# Tuning a minibinder against a bacterial L,D-transpeptidase

The target is a bacterial protein containing an L,D-transpeptidase catalytic domain. The binding site combines strand residues, neighbouring loops and a small piece of helix.

Target sequence: MQKAASTGKNDIGNTYVEIDLSRQHLWFYKAGRLITEGDIVSGNVNNDCATPAGIYSLVYKQKDTVLKGQGYASPVNFWMPFNGGIGIHDASWRYNFGGDIYTTNGSHGCINAPYDLANKIFNNIEPGTPVVCYNE

The binder is a helical miniprotein of 68 residues that faces this site with helices 2 and 3.

Starting design: QTYPEMALELIEEVLREAKYFSSEMISLIGIMAYILRMMREEDSEEKKAELFENLKVNYEGVKELIAQ

A model of the two together, with the target as the first chain:
Amino acid sequence: MQKAASTGKNDIGNTYVEIDLSRQHLWFYKAGRLITEGDIVSGNVNNDCATPAGIYSLVYKQKDTVLKGQGYASPVNFWMPFNGGIGIHDASWRYNFGGDIYTTNGSHGCINAPYDLANKIFNNIEPGTPVVCYNE
Amino acid sequence: QTYPEMALELIEEVLREAKYFSSEMISLIGIMAYILRMMREEDSEEKKAELFENLKVNYEGVKELIAQ
């Protein structure tokens, strides 16, 4: 059964990515069917890097990207930006996801996913797909 | 000295130098270790050199945090 968007007031269709920042979990639906889901790590709320809540859209997708910022360079296999420099990507240097990791060891704002989750999203998502980030 | 050996030396250096490890330092060192694993699986010396350049960015990030 397809899960409706958290906003409840506008139908975003039956193909979208849903990210619950409080639960640190992601679901991807395509044509009303759950394609994949899993725990993620979002931006560090205690280091001024919280992932912003909102309704976005996937801008593009790219394989084998090095994400660079001040003092870091992170090779990722799957890059799926939806809000400026913020996107979904695999974080193969992480061993654990979900829980309260984002309060102590969160990202710079991106959604860090396990390899298999990022791979499954990447192979099924298209530019323009809504990406909904919210807190409970 | 091979690229993996050079990379390991930089990782060991920052582990010896730091008196404490912030969460950001742990993340950067984790990325360095991941890049080292990528180097060990890579056959191309040119690609190993590119990976080493990316590893050095994270090394410099750790060094900057230590200096704070």
């Amino acid at each position: 059964m397809q899960k409706a968007a958290s906003t409840g007031k506008n139908d975003i269709g039956n193909t979208y990515v849903e990210i619950d920042l409080s639960r640190q979990h992601l679901w991807f639906y395509k044509a009303g069917r759950l394609i994949t889901e899993g725990d993620i790590v979002s931006g560090n709320v205690n280091n001024d890097c919280a992932t912003p809540a909102g309704i976005y859209s996937l801008v593009y997708k790219q394989k084998d990207t090095v994400l660079k910022g001040q003092g870091y360079a992170s090779p990722v296999n799957f890059w799926m930006p939806f809000n400026g420099g913020i996107g979904i990507h695999d974080a193969s240097w992480r061993y654990n996801f979900g829980g309260d990791i984002y309060t102590t060891n969160g990202s710079h704002g991106c959604i860090n996913a396990p390899y298999d989750l990022a791979n499954k999203i990447f192979n099924n998502i298209e530019p323009g797909t809504p990406v909904v980030c919210y807190n409970e | 000295q091979t690229y993996p050996e050079m990379a390991l030396e930089l990782i060991e250096e920052v582990l010896r130098e730091a008196k404490y490890f912030s969460s950001e330092m742990i993340s950067l060192i984790g990325i360095m270790a991941y890049i080292l694993r990528m180097m060990r699986e890579e056959d191309s010396e040119e690609k190993k050199a590119e990976l080493f350049e990316n590893l050095k960015v994270n090394y410099e990030g750790v060094k900057e945090l230590i200096a704070q």

All structures and outcomes here come from computer prediction, and none is measured in the laboratory. Each mutant makes a single swap in the running best, initially the starting design, and is compared with it.

## 1. V57→T

Can binder helix 3 take a hydroxyl in place of a methyl group?

Result: Predicted binding is greatly reduced. Threonine lies against the target's Y72 and A73 just as valine does. Since the shape is so similar, the likely cost is a polar group in a nonpolar contact.

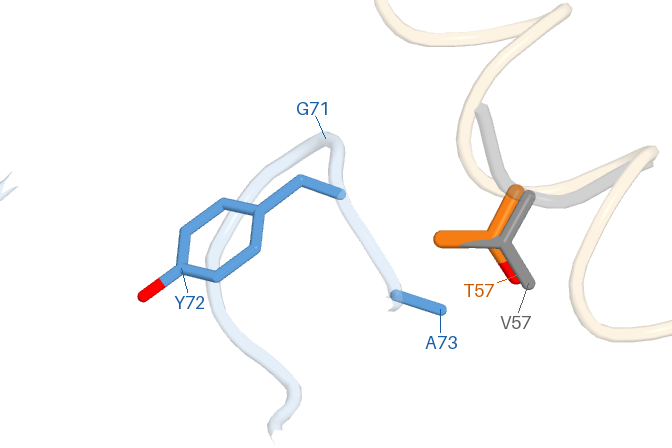
V57→T beside target G71, Y72 and A73, with the old side chain gray, the new one orange and target residues blue. Each close-up shows one of several predicted models, with close polar atoms joined by dashes; the text goes by what most predictions agree on, which may be fewer bonds.

## 2. L28→F

What does an aromatic ring do at this position in binder helix 2?

Result: The swap is expected to reduce affinity sharply. Leucine rests on the target's Y72, whereas the mutant cannot be placed reliably on the target. The rigid ring may be too bulky for the space.

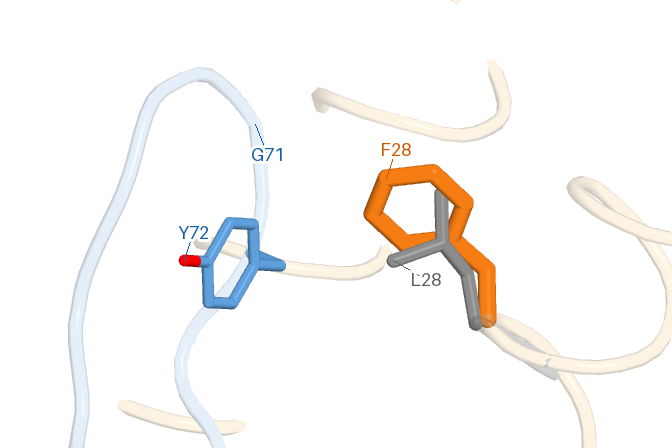
L28→F, overlaid on the earlier design's pose, near target G71 and Y72.

## 3. I31→L

Are these two isomers interchangeable in binder helix 2?

Result: The modelled interaction gets much weaker. Isoleucine fits against the target's S74 and W93, but leucine yields no dependable binding pose. Their volumes match, which suggests that side-chain shape matters here.

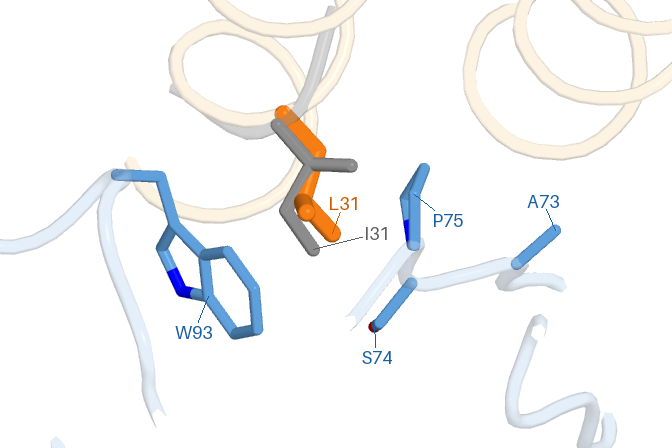
I31→L among target A73, S74, P75 and W93.

## 4. N58→P

How does proline fare in binder helix 3?

Result: It is predicted to diminish binding severely. Asparagine contacts the target's Y72 and A73 and hydrogen-bonds to the A73 backbone; with proline, the binder's placement is uncertain. Proline cannot donate that bond and may also distort the helix.

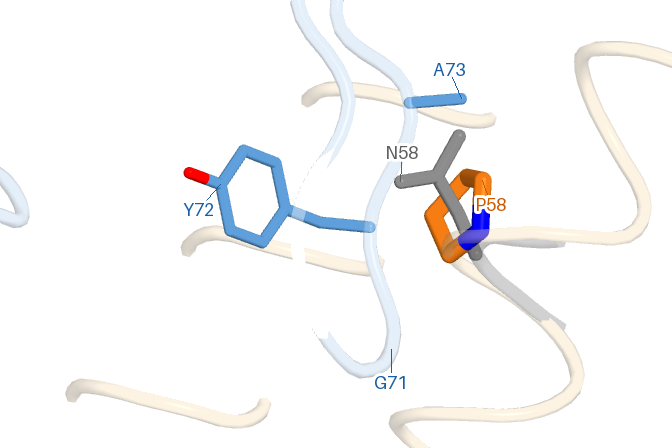
N58→P, superimposed on the earlier design's pose, beside target G71, Y72 and A73.

## 5. S23→N

What follows from a larger polar side chain early in binder helix 2?

Result: Predicted binding falls steeply. Both residues hydrogen-bond to the backbone of the target's T104, but only serine also nestles against N105. A small side chain probably lets this end of the helix sit closer.

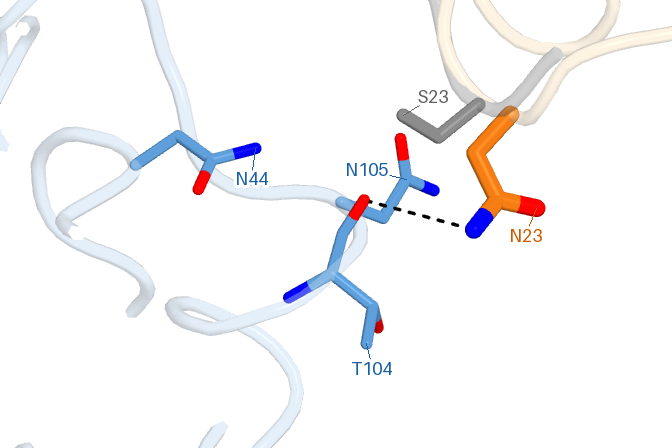
S23→N with target N44, T104 and N105.

## 6. N54→I

What happens when an amide in binder helix 3 becomes a branched hydrocarbon?

Result: Predicted binding is improved. Isoleucine keeps asparagine's contact with the target's V66 and also reaches A73, while the binder's Y34 gains contact with target P75. A hydrophobic side chain plausibly suits this nonpolar patch better. N54→I is carried forward in the new running best.

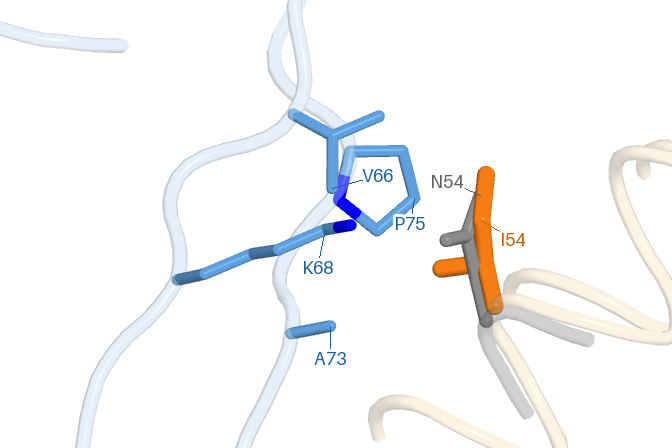
N54→I near target V66, K68, A73 and P75.

## 7. E24→A

What is the effect of trimming this glutamate in binder helix 2?

Result: The modelled interaction gets weaker. Glutamate hydrogen-bonds to the target's H108, while alanine makes no consistent contact. Losing that polar link is the simplest explanation.

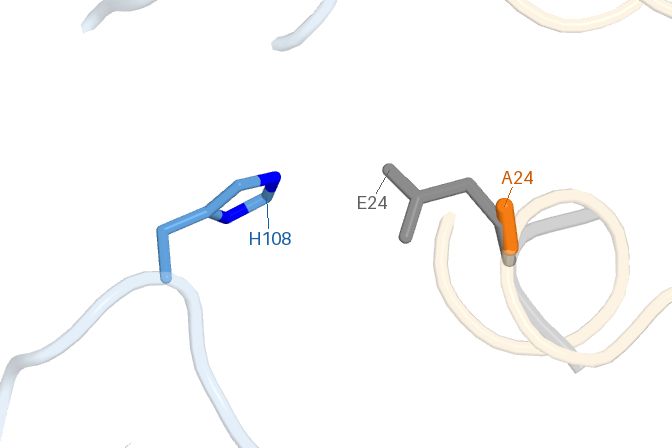
E24→A opposite target H108.

## 8. M38→K

How does a positive charge compare with methionine late in binder helix 2?

Result: This swap is expected to reduce affinity. Methionine covers the target's P75, whereas lysine loses that contact and only grazes N77. Leaving the nonpolar proline ring may account for the decline.

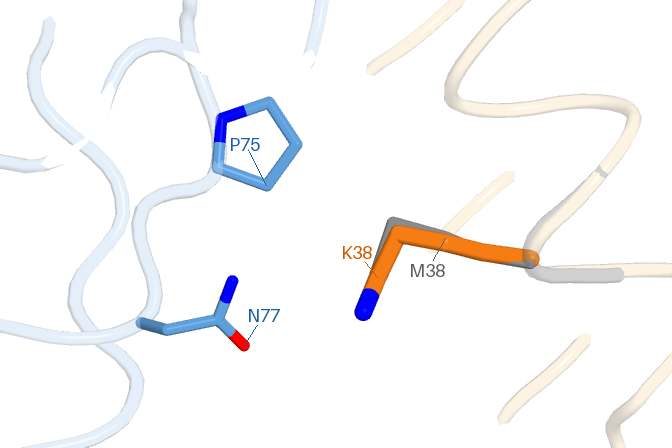
M38→K beside target P75 and N77.

## 9. G61→E

What does adding an acidic side chain to binder helix 3 do?

Result: Predicted binding drops dramatically. Glycine just brushes the target's G71, and the glutamate mutant has no trustworthy pose. The chains may pass too close here to admit a long, charged group.

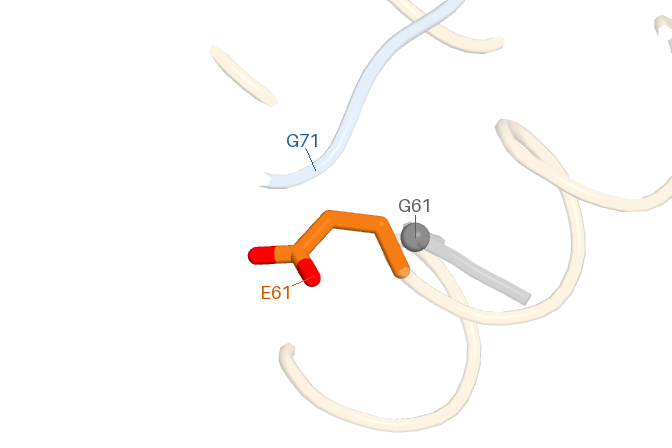
G61→E next to target G71.

## 10. L28→I

Does moving the branch point matter at binder position 28?

Result: Predicted binding is essentially unchanged. Isoleucine, like leucine, meets the target's Y72. Elsewhere, binder I54 gains contact with target P75, while binder Y34 loses P75 and binder S23 loses its packing against target N105. The position seems to accept either aliphatic shape, though not the larger phenylalanine. The running best keeps L28.

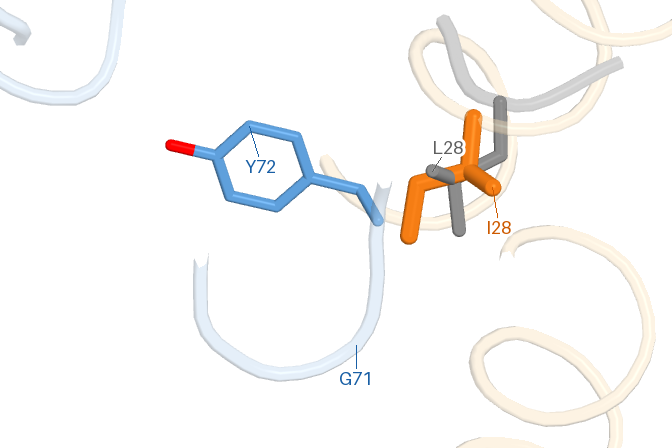
L28→I near target G71 and Y72.

## 11. N58→V

How does a small hydrophobic residue serve at binder position 58?

Result: Valine is expected to reduce affinity drastically. Asparagine's fit against the target's Y72 and A73 gives way to an unreliable pose. Neither valine nor proline can make the side-chain hydrogen bond to the A73 backbone, which points to that bond as an anchor.

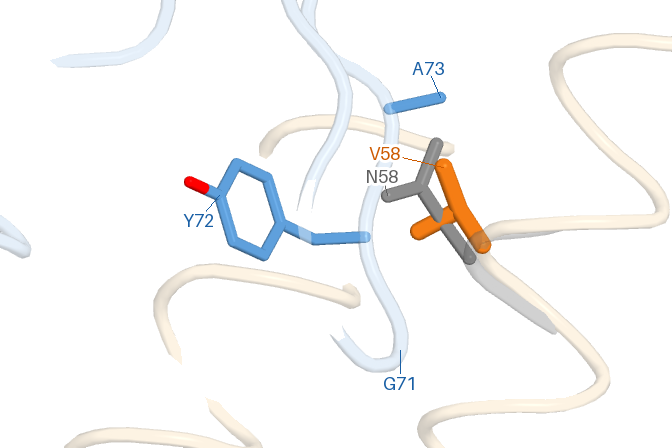
N58→V, laid over the earlier design's pose, with target G71, Y72 and A73.

## 12. I31→F

What does phenylalanine bring to binder position 31?

Result: The modelled interaction becomes far weaker. Isoleucine sits against the target's S74 and W93, but the mutant finds no convincing placement. Taken with the leucine mutant, this suggests a space that fits isoleucine's particular shape.

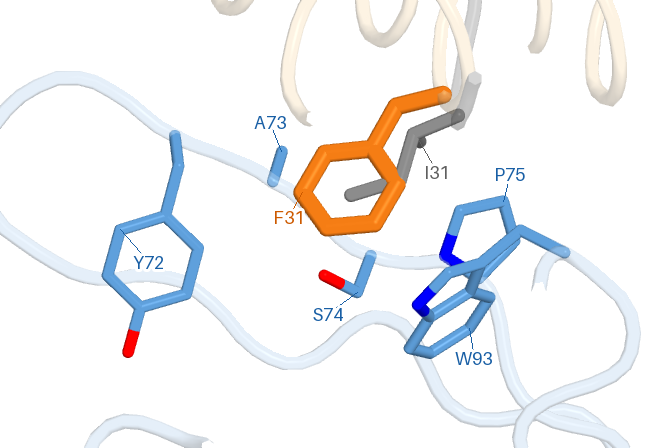
I31→F among target Y72, A73, S74, P75 and W93.

## 13. R37→K

Does it matter which basic residue occupies this spot in binder helix 2?

Result: Lysine is predicted to boost binding. Arginine only skims the target's S92 and Y95, and lysine has no lasting target contact, so the contacts do not explain the gain. R37→K joins N54→I in the running best.

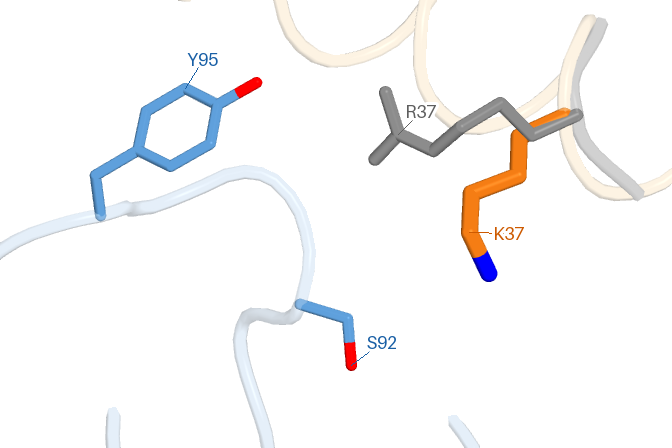
R37→K near target S92 and Y95.

## 14. S22→N

What comes of exchanging small polar residues in the binder loop before helix 2?

Result: Predicted binding stays about level. Neither residue touches the target consistently, which probably explains the tolerance. The running best retains S22.

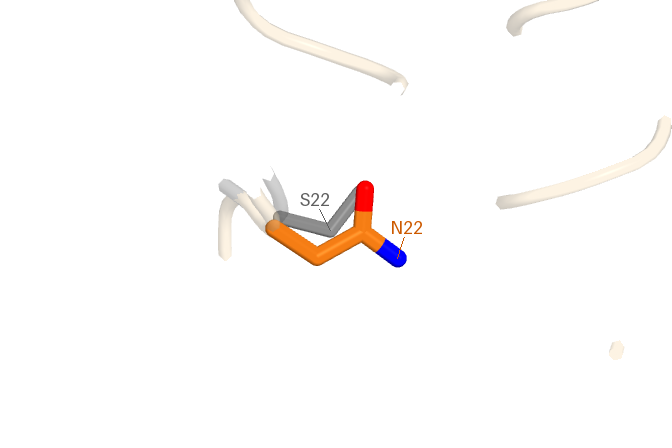
S22→N in the binder, with no target residue near enough to draw.

## 15. M38→R

How does arginine perform at binder position 38?

Result: The modelled interaction is about as strong as before. Methionine's packing on the target's P75 becomes a light touch on P75 and N77. Unlike lysine, arginine stays within reach of P75, which may explain the difference, although the two mutants come from different running bests. M38 stays.

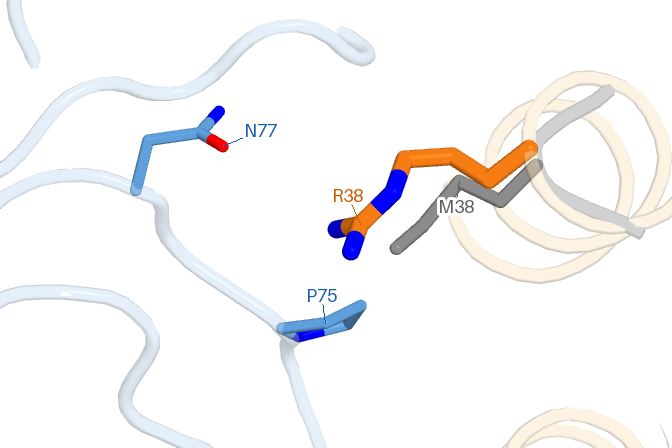
M38→R beside target P75 and N77.

## 16. Y34→S

What happens when binder position 34 keeps a hydroxyl but loses its ring?

Result: Predicted binding is reduced. Tyrosine spans the target's P75, S92 and W93 and hydrogen-bonds to N77. Serine offers only a hydrogen bond to S92. Binder I54 picks up contact with target P75, but this apparently cannot replace the ring's broad coverage.

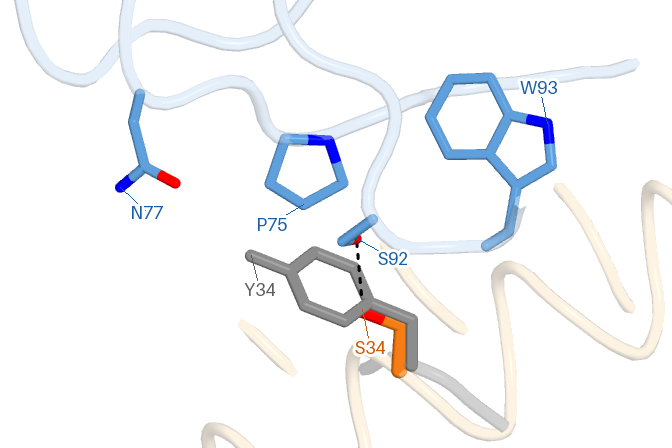
Y34→S with target P75, N77, S92 and W93.

## The final design

The overall best carries N54→I and R37→K. Its predicted binding is far better than that of the starting design, and its interface is modelled with confidence.

Final sequence: QTYPEMALELIEEVLREAKYFSSEMISLIGIMAYILKMMREEDSEEKKAELFEILKVNYEGVKELIAQ

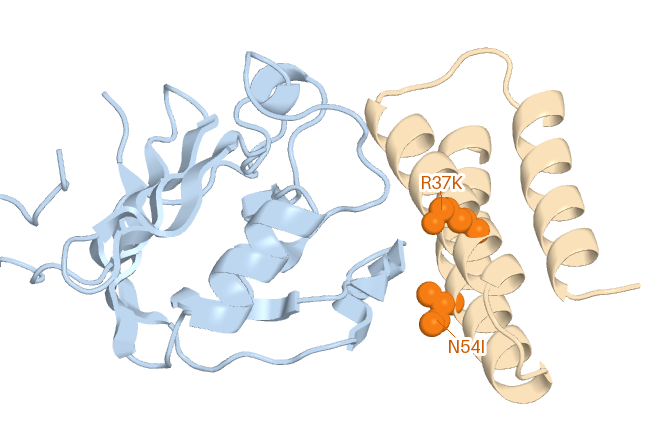
The whole final complex, with the target pale blue, the binder pale orange and side chains that differ from the start as orange spheres.

## What this target wants from a binder

The predictions favor a closely fitted, largely nonpolar core. On binder helix 2, that means leucine or isoleucine at 28 against target Y72, isoleucine at 31 against target S74 and W93, and tyrosine at 34 across target P75, S92 and W93. Binder I35, never varied, and M38 cover target P75, with arginine tolerated at 38. On helix 3, isoleucine at 54 meets target V66 and A73, and valine at 57 meets target Y72 and A73.

Polar links complete the modelled interface. Binder N58 bonds to the target's A73 backbone, binder S23 to the T104 backbone, binder E24 to H108, binder Y34 to N77 and the untested binder S27 to N105. Lysine is favored over arginine at binder position 37, for reasons that remain unclear.

The predictions argue against phenylalanine at binder position 28 or 31, leucine at 31, threonine at 57 and lysine at 38. They also disfavor enlarging S23 or G61, shortening E24 or Y34, and replacing N58 with a side chain that cannot donate its hydrogen bond.